Side-chain requirements of a nanobody against a ParE-like toxin domain

The starting design was a 119-residue nanobody (VHH) that sat across a helical face of its target, a ParE-like toxin domain-containing protein from the Parcubacteria group, with CDR3 reaching to the target's N-terminal strand. All structures and effects on binding described here were inferred by computation, and none was observed experimentally.

Target sequence: MISSTTEKFELLFSKLPPHVQKSARRNLFMWMNNPSHPSLLFKKPFAGKPFWSIRITKGYRAIGYLKSDQMFWFWIGNHDDYERFLAKL

Starting nanobody sequence: EVQLVESGGGVVQPGGSLRLSCAASGSISSSSDLAWYRQAPGKQRELVALIEVDGDIKSADSVKGRFTISRVNAKDTVYLQMNSLRPEDTALYYCYMFRFGFRSLSNYWGQGTLVTVSS

The predicted pose of the binder on its target:
């Protein structure tokens, strides 16, 4: 499977604490092999929109969009910013 | 594009040892996580051992103390040393690479090498 990350994702990722960066890499590893793993909480935050989210840690999330059977990870951040970002979608 | 080719499988008696090798056709860069998975007949594929980019290792509880994963990036090779083999270790063993690259995530699977532990 191939998945993409955006320039925005890479910028947000680069600003994360090192331990969160490690958890993000580990959870994306898991997602690529087993998206249904219960620890990922892989889900659509909105019905009818092509956005998907995964849990990175207790306090961090990542968001992607599905287009043409490809996932594009475009956002990663803490839980409070995640809720604010979802409110704008 | 990366191709992964496993070798070193075979038939061994319980208590024996085998060393699996996985050669990558492309570079195994500092951004790659490497793993061994196995699948026994009638079972789901399971993670056996993982070595991350920073050298952290995770292993399945069923193989801890018996199996050791290692990598030699200069040779584009990952290894699985399997000691104290048991009949329940009989499976097709797969090499796996996850690459967290610039603007891309990718994974690659080998074709597998068969390990048979016969009593």
């Amino acid at each position: 499977m191939i998945s993409s990350t955006t320039e925005k994702f890479e910028l947000l990722f680069s600003k994360l604490p090192p331990h969160v960066q490690k958890s993000a890499r580990r959870n994306l590893f898991m997602w690529m092999n087993n998206p249904s793993h219960p620890s990922l909480l892989f889900k659509k935050p909105f019905a009818g929109k092509p956005f998907w989210s995964i849990r990175i840690t207790k306090g961090y999330r990542a968001i992607g969009y599905l287009k043409s059977d490809q996932m594009f990870w475009f956002w990663i951040g803490n839980h409070d910013d995640y809720e604010r970002f979802l409110a704008k979608l | 594009e990366v191709q992964l080719v496993e070798s070193g499988g075979g038939v061994v008696q319980p208590g024996g040892s085998l060393r699996l090798s996985c050669a990558a056709s492309g570079s195994i860069s500092s951004s790659s996580d490497l793993a061994w998975y196995r699948q026994a007949p009638g079972k789901q594929r399971e993670l056996v051992a993982l070595i991350e980019v920073d050298g952290d290792i995770k292993s399945a509880d069923s193989v801890k103390g018996r199996f050791t994963i290692s990598r030699v990036n200069a040779k584009d090779t990952v290894y699985l040393q399997m000691n104290s083999l048991r009949p329940e270790d009989t499976a097709l063993y797969y090499c796996y690479m996850f690459r967290f690259g610039f603007r891309s995530l990718s994974n690659y699977w080998g074709q597998g090498t068969l390990v048979t532990v016969s009593s």

Residues are numbered sequentially along each chain, without an antibody numbering scheme. In CDR2, Glu52 formed a salt bridge with the target's Arg26, and Asp54 and Asp56 paired with its Lys22. In CDR3, Phe98, Phe100 and Leu105 covered a hydrophobic patch that included the target's Phe13, Leu28, Phe29 and Met32, while Arg103, Leu105 and Asn107 made backbone hydrogen bonds along its N-terminal segment. Each trial mutated the incumbent, the best nanobody so far, and was compared with it.

The first trial, p.Asn107Ser in CDR3, left predicted binding essentially unchanged. Asparagine had rested against the target's Met32 and hydrogen-bonded to the backbone of Met1 and Met32. The shorter serine kept only the backbone-to-backbone bond with Met1, which suggested that the other contacts contributed little. The starting design remained the incumbent.

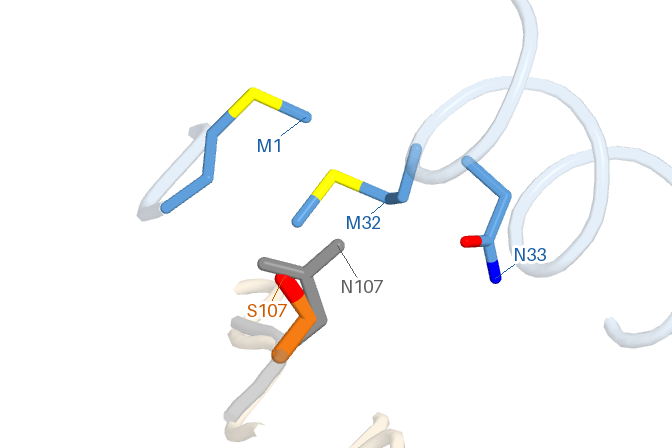
The p.Asn107Ser site near target Met1, Met32 and Asn33, with the old side chain in gray, the new one in orange and target residues in blue. These views use one predicted model apiece and draw its polar contacts as dashes; the discussion ignores those that don't recur across predictions.

With p.Ser104Tyr, the second trial ranked about level with the incumbent. Serine had only grazed the target's Ser3, Ser4 and Thr5, and tyrosine did the same while also brushing Ile2. Although the binder's Ser106 gained a contact with Ile2, the ring apparently found no pocket to fill, and the mutation was not kept.

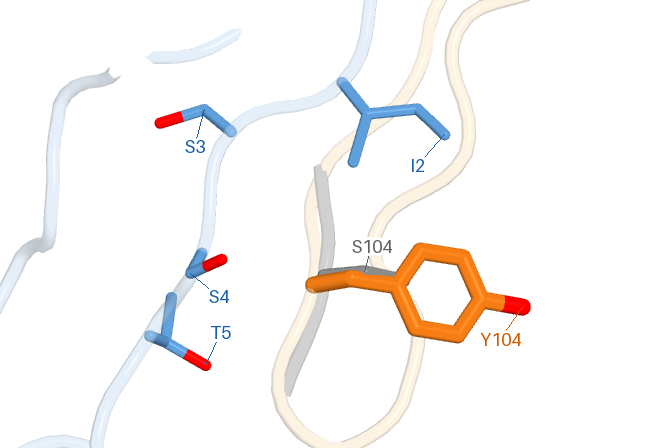
The p.Ser104Tyr site beside target Ile2, Ser3, Ser4 and Thr5.

The third trial combined p.Asp33Glu, p.Asp56Asn and p.Asn107Ser, and computed binding went down. In the incumbent, Asp33 of CDR1 lay against the target's Phe29 and Asp56 paired with Lys22. The variant could not be placed reliably, so its contacts were unknown. Because Ser107 alone had been neutral, suspicion fell on the longer acid at 33, the lost charge at 56, or both.

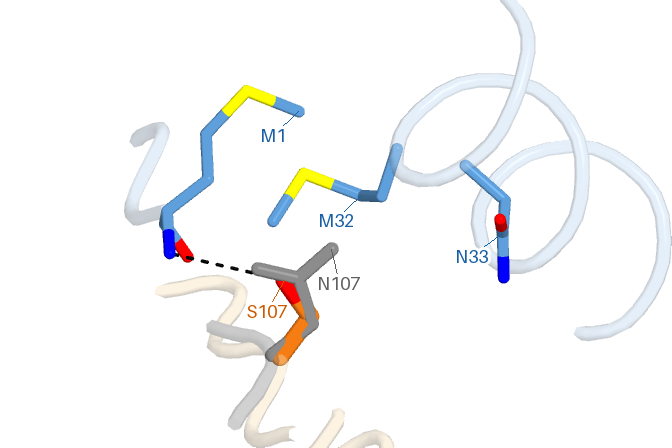
The p.Asn107Ser site in the third trial, with target Met1, Met32 and Asn33.

In the fourth trial, p.Glu52Gln, p.Val53Glu and p.Phe98Met gave what was expected to be a much weaker binder. The mutations removed the charge that paired with the target's Arg26, put an acid where valine had leaned on Arg25, and replaced the ring lying on Leu28, Phe29 and Met32 with a flexible chain. No dependable pose emerged, and the loss could not be assigned to any one change.

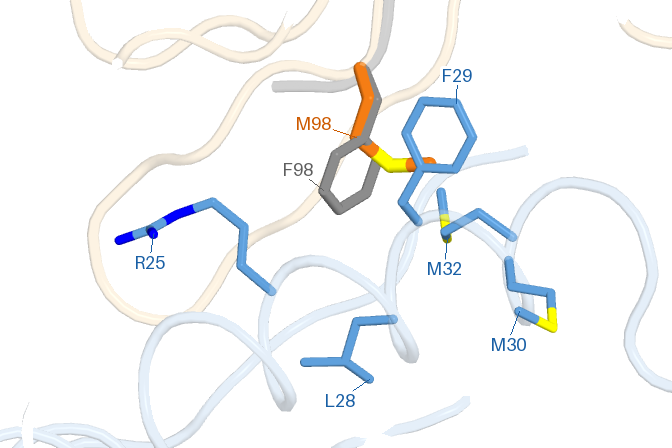
The p.Phe98Met site, overlaid on the earlier design's pose, with target Arg25, Leu28, Phe29 and Met32.

The fifth trial, comprising p.Asp33Gln, p.Asp56Ser and p.Arg103Glu, was computed to be strongly unfavorable. Its placement was uncertain, but serine could not replace the salt bridge from Asp56 to the target's Lys22, and glutamate put a negative charge where Arg103 had paired with the target's Glu7. Either change, or the glutamine introduced beside the target's Phe29, might have been responsible.

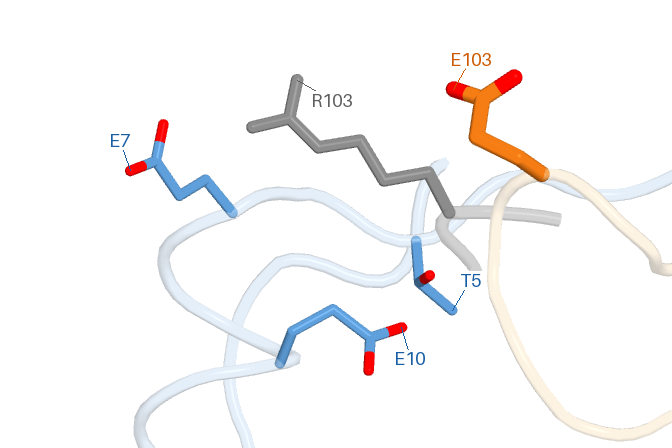
The p.Arg103Glu site, overlaid on the earlier design's pose, with target Thr5, Glu7 and Glu10.

Predicted binding was weaker after p.Gly101Phe, the sixth trial. This CDR3 glycine had made only glancing contact with the target's Glu10, and the variant had no trustworthy pose, so contacts offered little explanation. Glycine permits backbone angles that are difficult for other residues, and the loop may have needed that freedom.

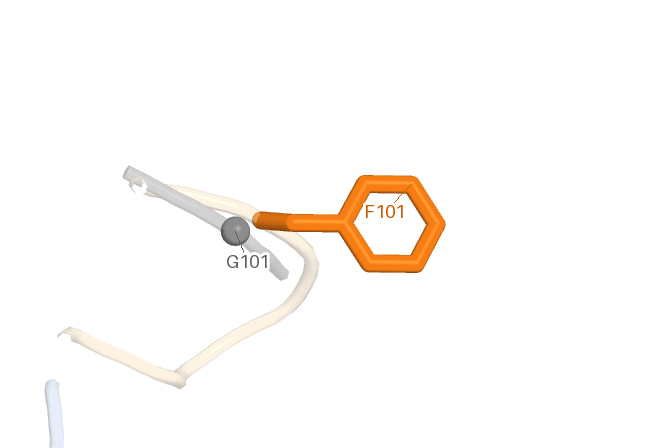
The p.Gly101Phe site, with no target residue near enough to be drawn.

The seventh trial, p.Phe98Tyr, ranked lower than the incumbent. Phe98 had nestled against the target's Leu28, Phe29 and Met32, whereas the tyrosine variant could not be positioned with confidence. The only chemical difference was a hydroxyl group, which plausibly lacked either room or a hydrogen-bonding partner among these nonpolar side chains.

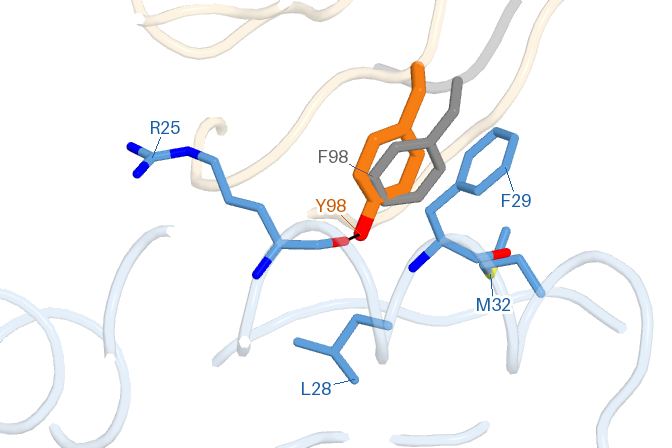
The p.Phe98Tyr site with target Arg25, Leu28, Phe29 and Met32.

The eighth trial introduced p.Phe102Asn, and computed binding went up. Phenylalanine at this CDR3 position had no steady partner, while asparagine made a backbone hydrogen bond to the target's Glu10. The binder's Phe100 also gained contact with the target's Thr5 and Phe9, and Glu52 settled against Arg26, although Asn107 lost its bonds to Met1. Exchanging an unused hydrophobic ring for a small polar group may have let the loop seat better. This variant became the incumbent.

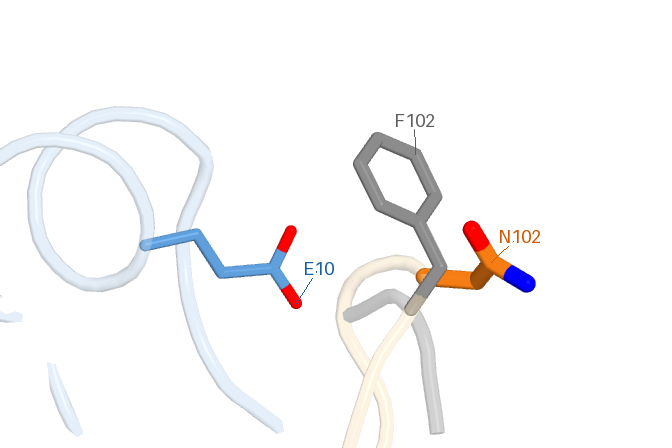
The p.Phe102Asn site next to target Glu10.

In the ninth trial, p.Arg103Asp ranked far lower. Arginine had formed a salt bridge with the target's Glu7 and a backbone hydrogen bond to Glu10. Aspartate retained the backbone pairing with Thr5 but brought its negative charge close to both glutamates, making repulsion a likely cause. The binder's Phe100 also lost contact with the target's Leu28, and a new backbone bond between Ser104 and the target's Thr5 did not compensate.

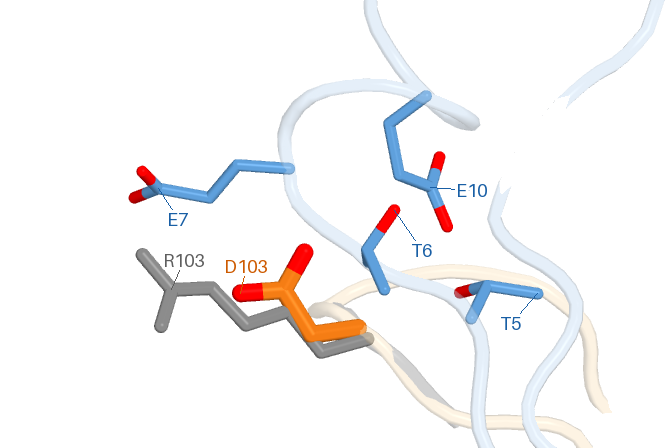
The p.Arg103Asp site with target Thr5, Thr6, Glu7 and Glu10.

The tenth trial joined p.Ser31Asn, p.Asn102Gly and p.Asn107Arg, and predicted binding was weaker. In CDR1, Asn31 merely brushed the target's Arg25, to which serine had made a backbone hydrogen bond. Gly102 lost the bond to Glu10, and the framework residue Tyr37 lost its hydrogen bond to the target's Asn33. Arg107 stayed against Met32 and bonded to its backbone. The losses may have outweighed that gain, but the individual effects were not separable.

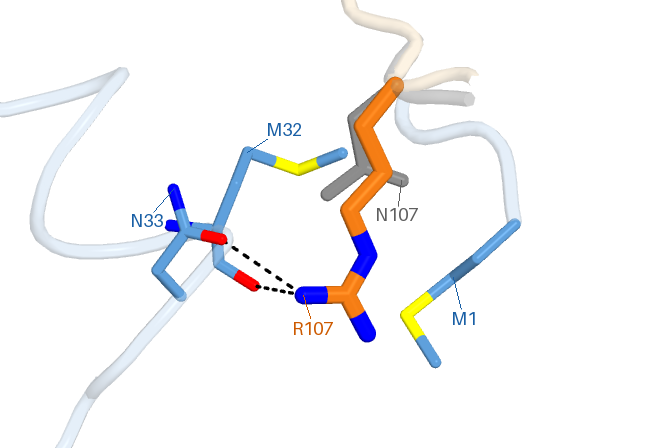
The p.Asn107Arg site with target Met1, Met32 and Asn33.

The eleventh trial, p.Arg103Gly, produced a design expected to be a stronger binder. Glycine gave up the salt bridge with the target's Glu7 and the backbone pairing with Thr5, keeping the backbone hydrogen bond to Glu10. Elsewhere, Phe100 gained a backbone bond to the target's Arg25 and Leu105 reached its Ser4, while Tyr37 and Asn102 lost their bonds to Asn33 and Glu10, respectively. The salt bridge thus appeared dispensable, and the cost of aspartate more probably came from adding negative charge than from removing arginine. Glycine, which may have eased the loop's fit, was carried forward.

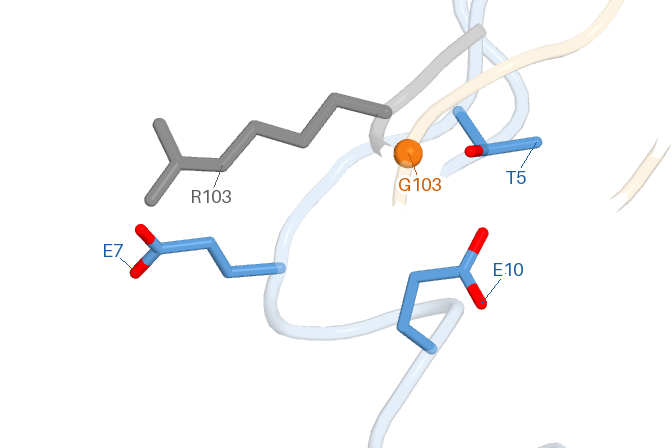
The p.Arg103Gly site with target Thr5, Glu7 and Glu10.

Computed binding fell sharply with p.Leu105Phe in the twelfth trial. Leucine had fitted between strand and helix, touching the target's Ser3, Ser4, Leu28, Met32 and Trp73. The phenylalanine variant yielded no reliable pose. Both residues are hydrophobic, so the likeliest inference was that this recess could not accommodate a larger, rigid ring.

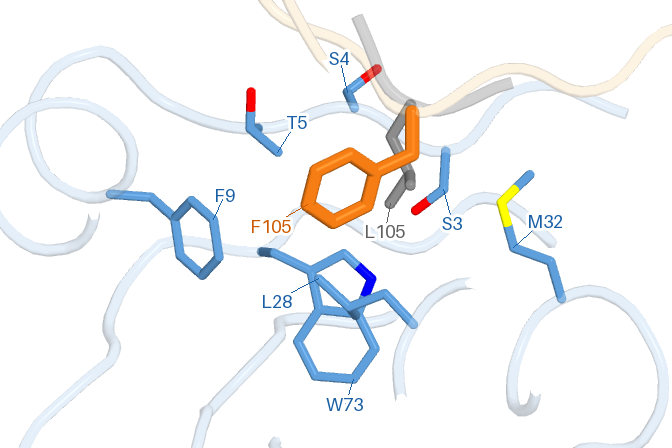
The p.Leu105Phe site among target Ser3, Ser4, Thr5, Phe9, Leu28, Met32 and Trp73.

Together, p.Ser31Asn, p.Val53Asn and p.Ser104Asp were computed to be favorable in the thirteenth trial. Ser31 had by then only skimmed the target's Arg25, whereas Asn31 made a backbone hydrogen bond to it. Asn53 preserved valine's contact with the same arginine and added a hydrogen bond, as suits an amide beside a guanidinium group. Asp104 had no steady partner, where serine had grazed Thr5. Better engagement of Arg25 was a plausible explanation, though no mutation was isolated and Asn31 had also appeared in the lower-ranked tenth trial. All three passed into the new incumbent.

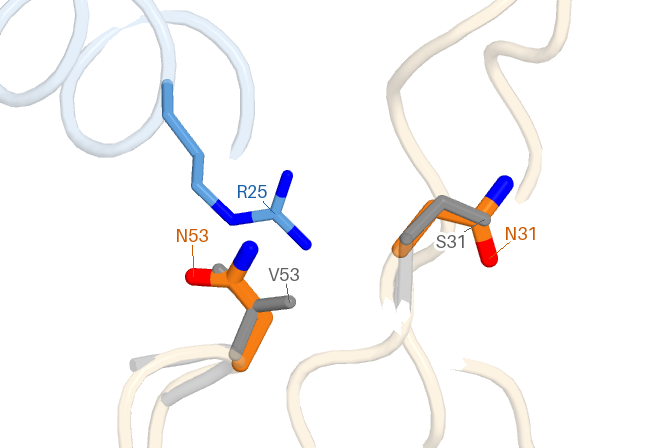
The p.Val53Asn and p.Ser31Asn sites around target Arg25.

The fourteenth trial combined p.Asp33Asn, p.Asp56His and p.Asn107Leu, and predicted binding was much weaker. In the incumbent, Asp33 formed a salt bridge with the target's Arg25 and touched Phe29, Asp56 paired with Lys22 and Arg26, and Asn107 lay against Met32. The variant's pose was unresolved. Removing two acids from opposite a basic helix probably mattered, but positions 33 and 56 had only been changed together, and a contribution from Leu107 could not be excluded.

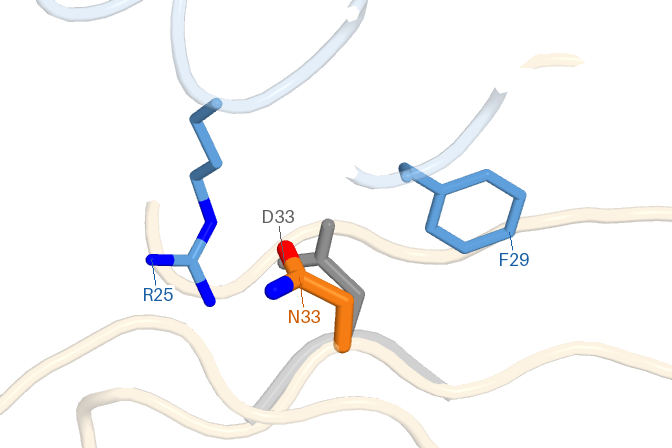
The p.Asp33Asn site, overlaid on the earlier design's pose, with target Arg25 and Phe29.

In the fifteenth trial, p.Ser106Gly was computed to be highly unfavorable. Serine and glycine alike made only marginal contact with the target's Met32, so the contacts did not explain the loss. Extra backbone flexibility may have unsettled the stretch of CDR3 that held Leu105 in place.

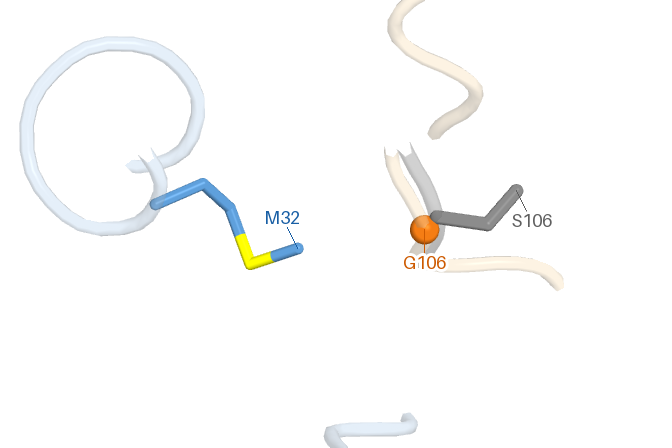
The p.Ser106Gly site near target Met32.

The sixteenth trial, p.Asn31Gln, made no appreciable difference to predicted binding. Both residues formed a backbone hydrogen bond to the target's Arg25, which apparently did not depend on the length of the amide side chain. Asn31 was retained.

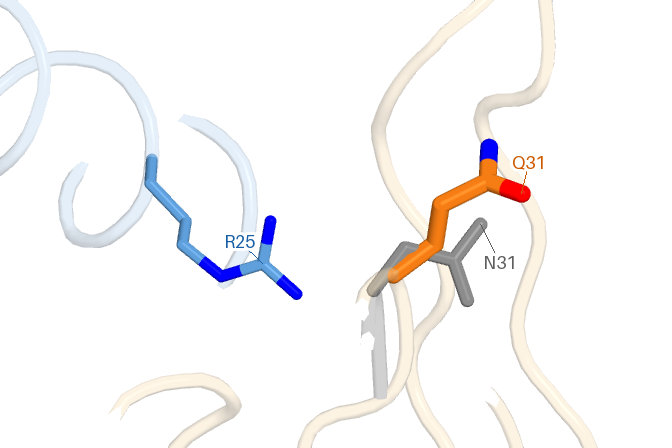
The p.Asn31Gln site beside target Arg25.

The best design overall was therefore that of the thirteenth trial, carrying p.Ser31Asn, p.Val53Asn, p.Phe102Asn, p.Arg103Gly and p.Ser104Asp. It ranked far higher than the starting design, and its interface was predicted with confidence.

Final nanobody sequence: EVQLVESGGGVVQPGGSLRLSCAASGSISSNSDLAWYRQAPGKQRELVALIENDGDIKSADSVKGRFTISRVNAKDTVYLQMNSLRPEDTALYYCYMFRFGNGDLSNYWGQGTLVTVSS

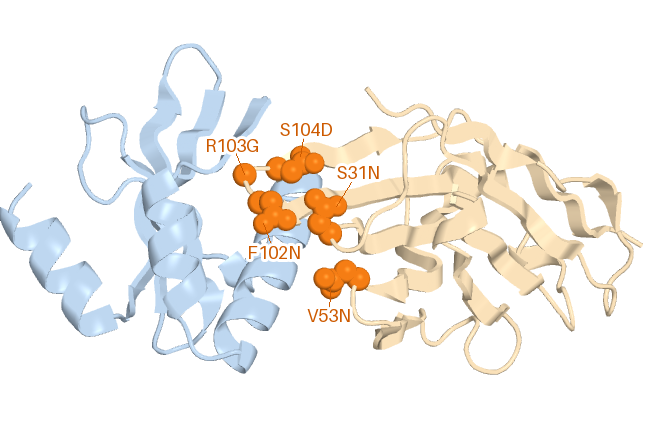
The final complex, with the target in pale blue, the nanobody in pale orange and side chains that differ from the start as orange spheres.

The predictions favored a binder that covered the target's hydrophobic patch with closely fitting side chains: Phe98 on Leu28, Phe29 and Met32, Phe100 on Phe9, Phe13 and Leu28, and Leu105 between the N-terminal strand and Met32. The binder's Leu50 and Tyr96, which were never varied, added cover over Phe29. Opposite the target's Lys22, Arg25 and Arg26, the best design placed acids at 33, 52, 54 and 56 and hydrogen-bonding residues at 31 and 53, although the evidence for those acids was limited to contacts and combined mutations.

Near the target's Glu7 and Glu10, the predictions favored small, uncharged residues, namely Gly101, Asn102 and Gly103. Binder positions 31, 104 and 107 tolerated some variation. The changes to avoid were an acid at 103, a hydroxyl on the ring at 98, phenylalanine at 101 or 105, glycine at 106, and combinations that stripped negative charge from the surface facing the target's basic helix.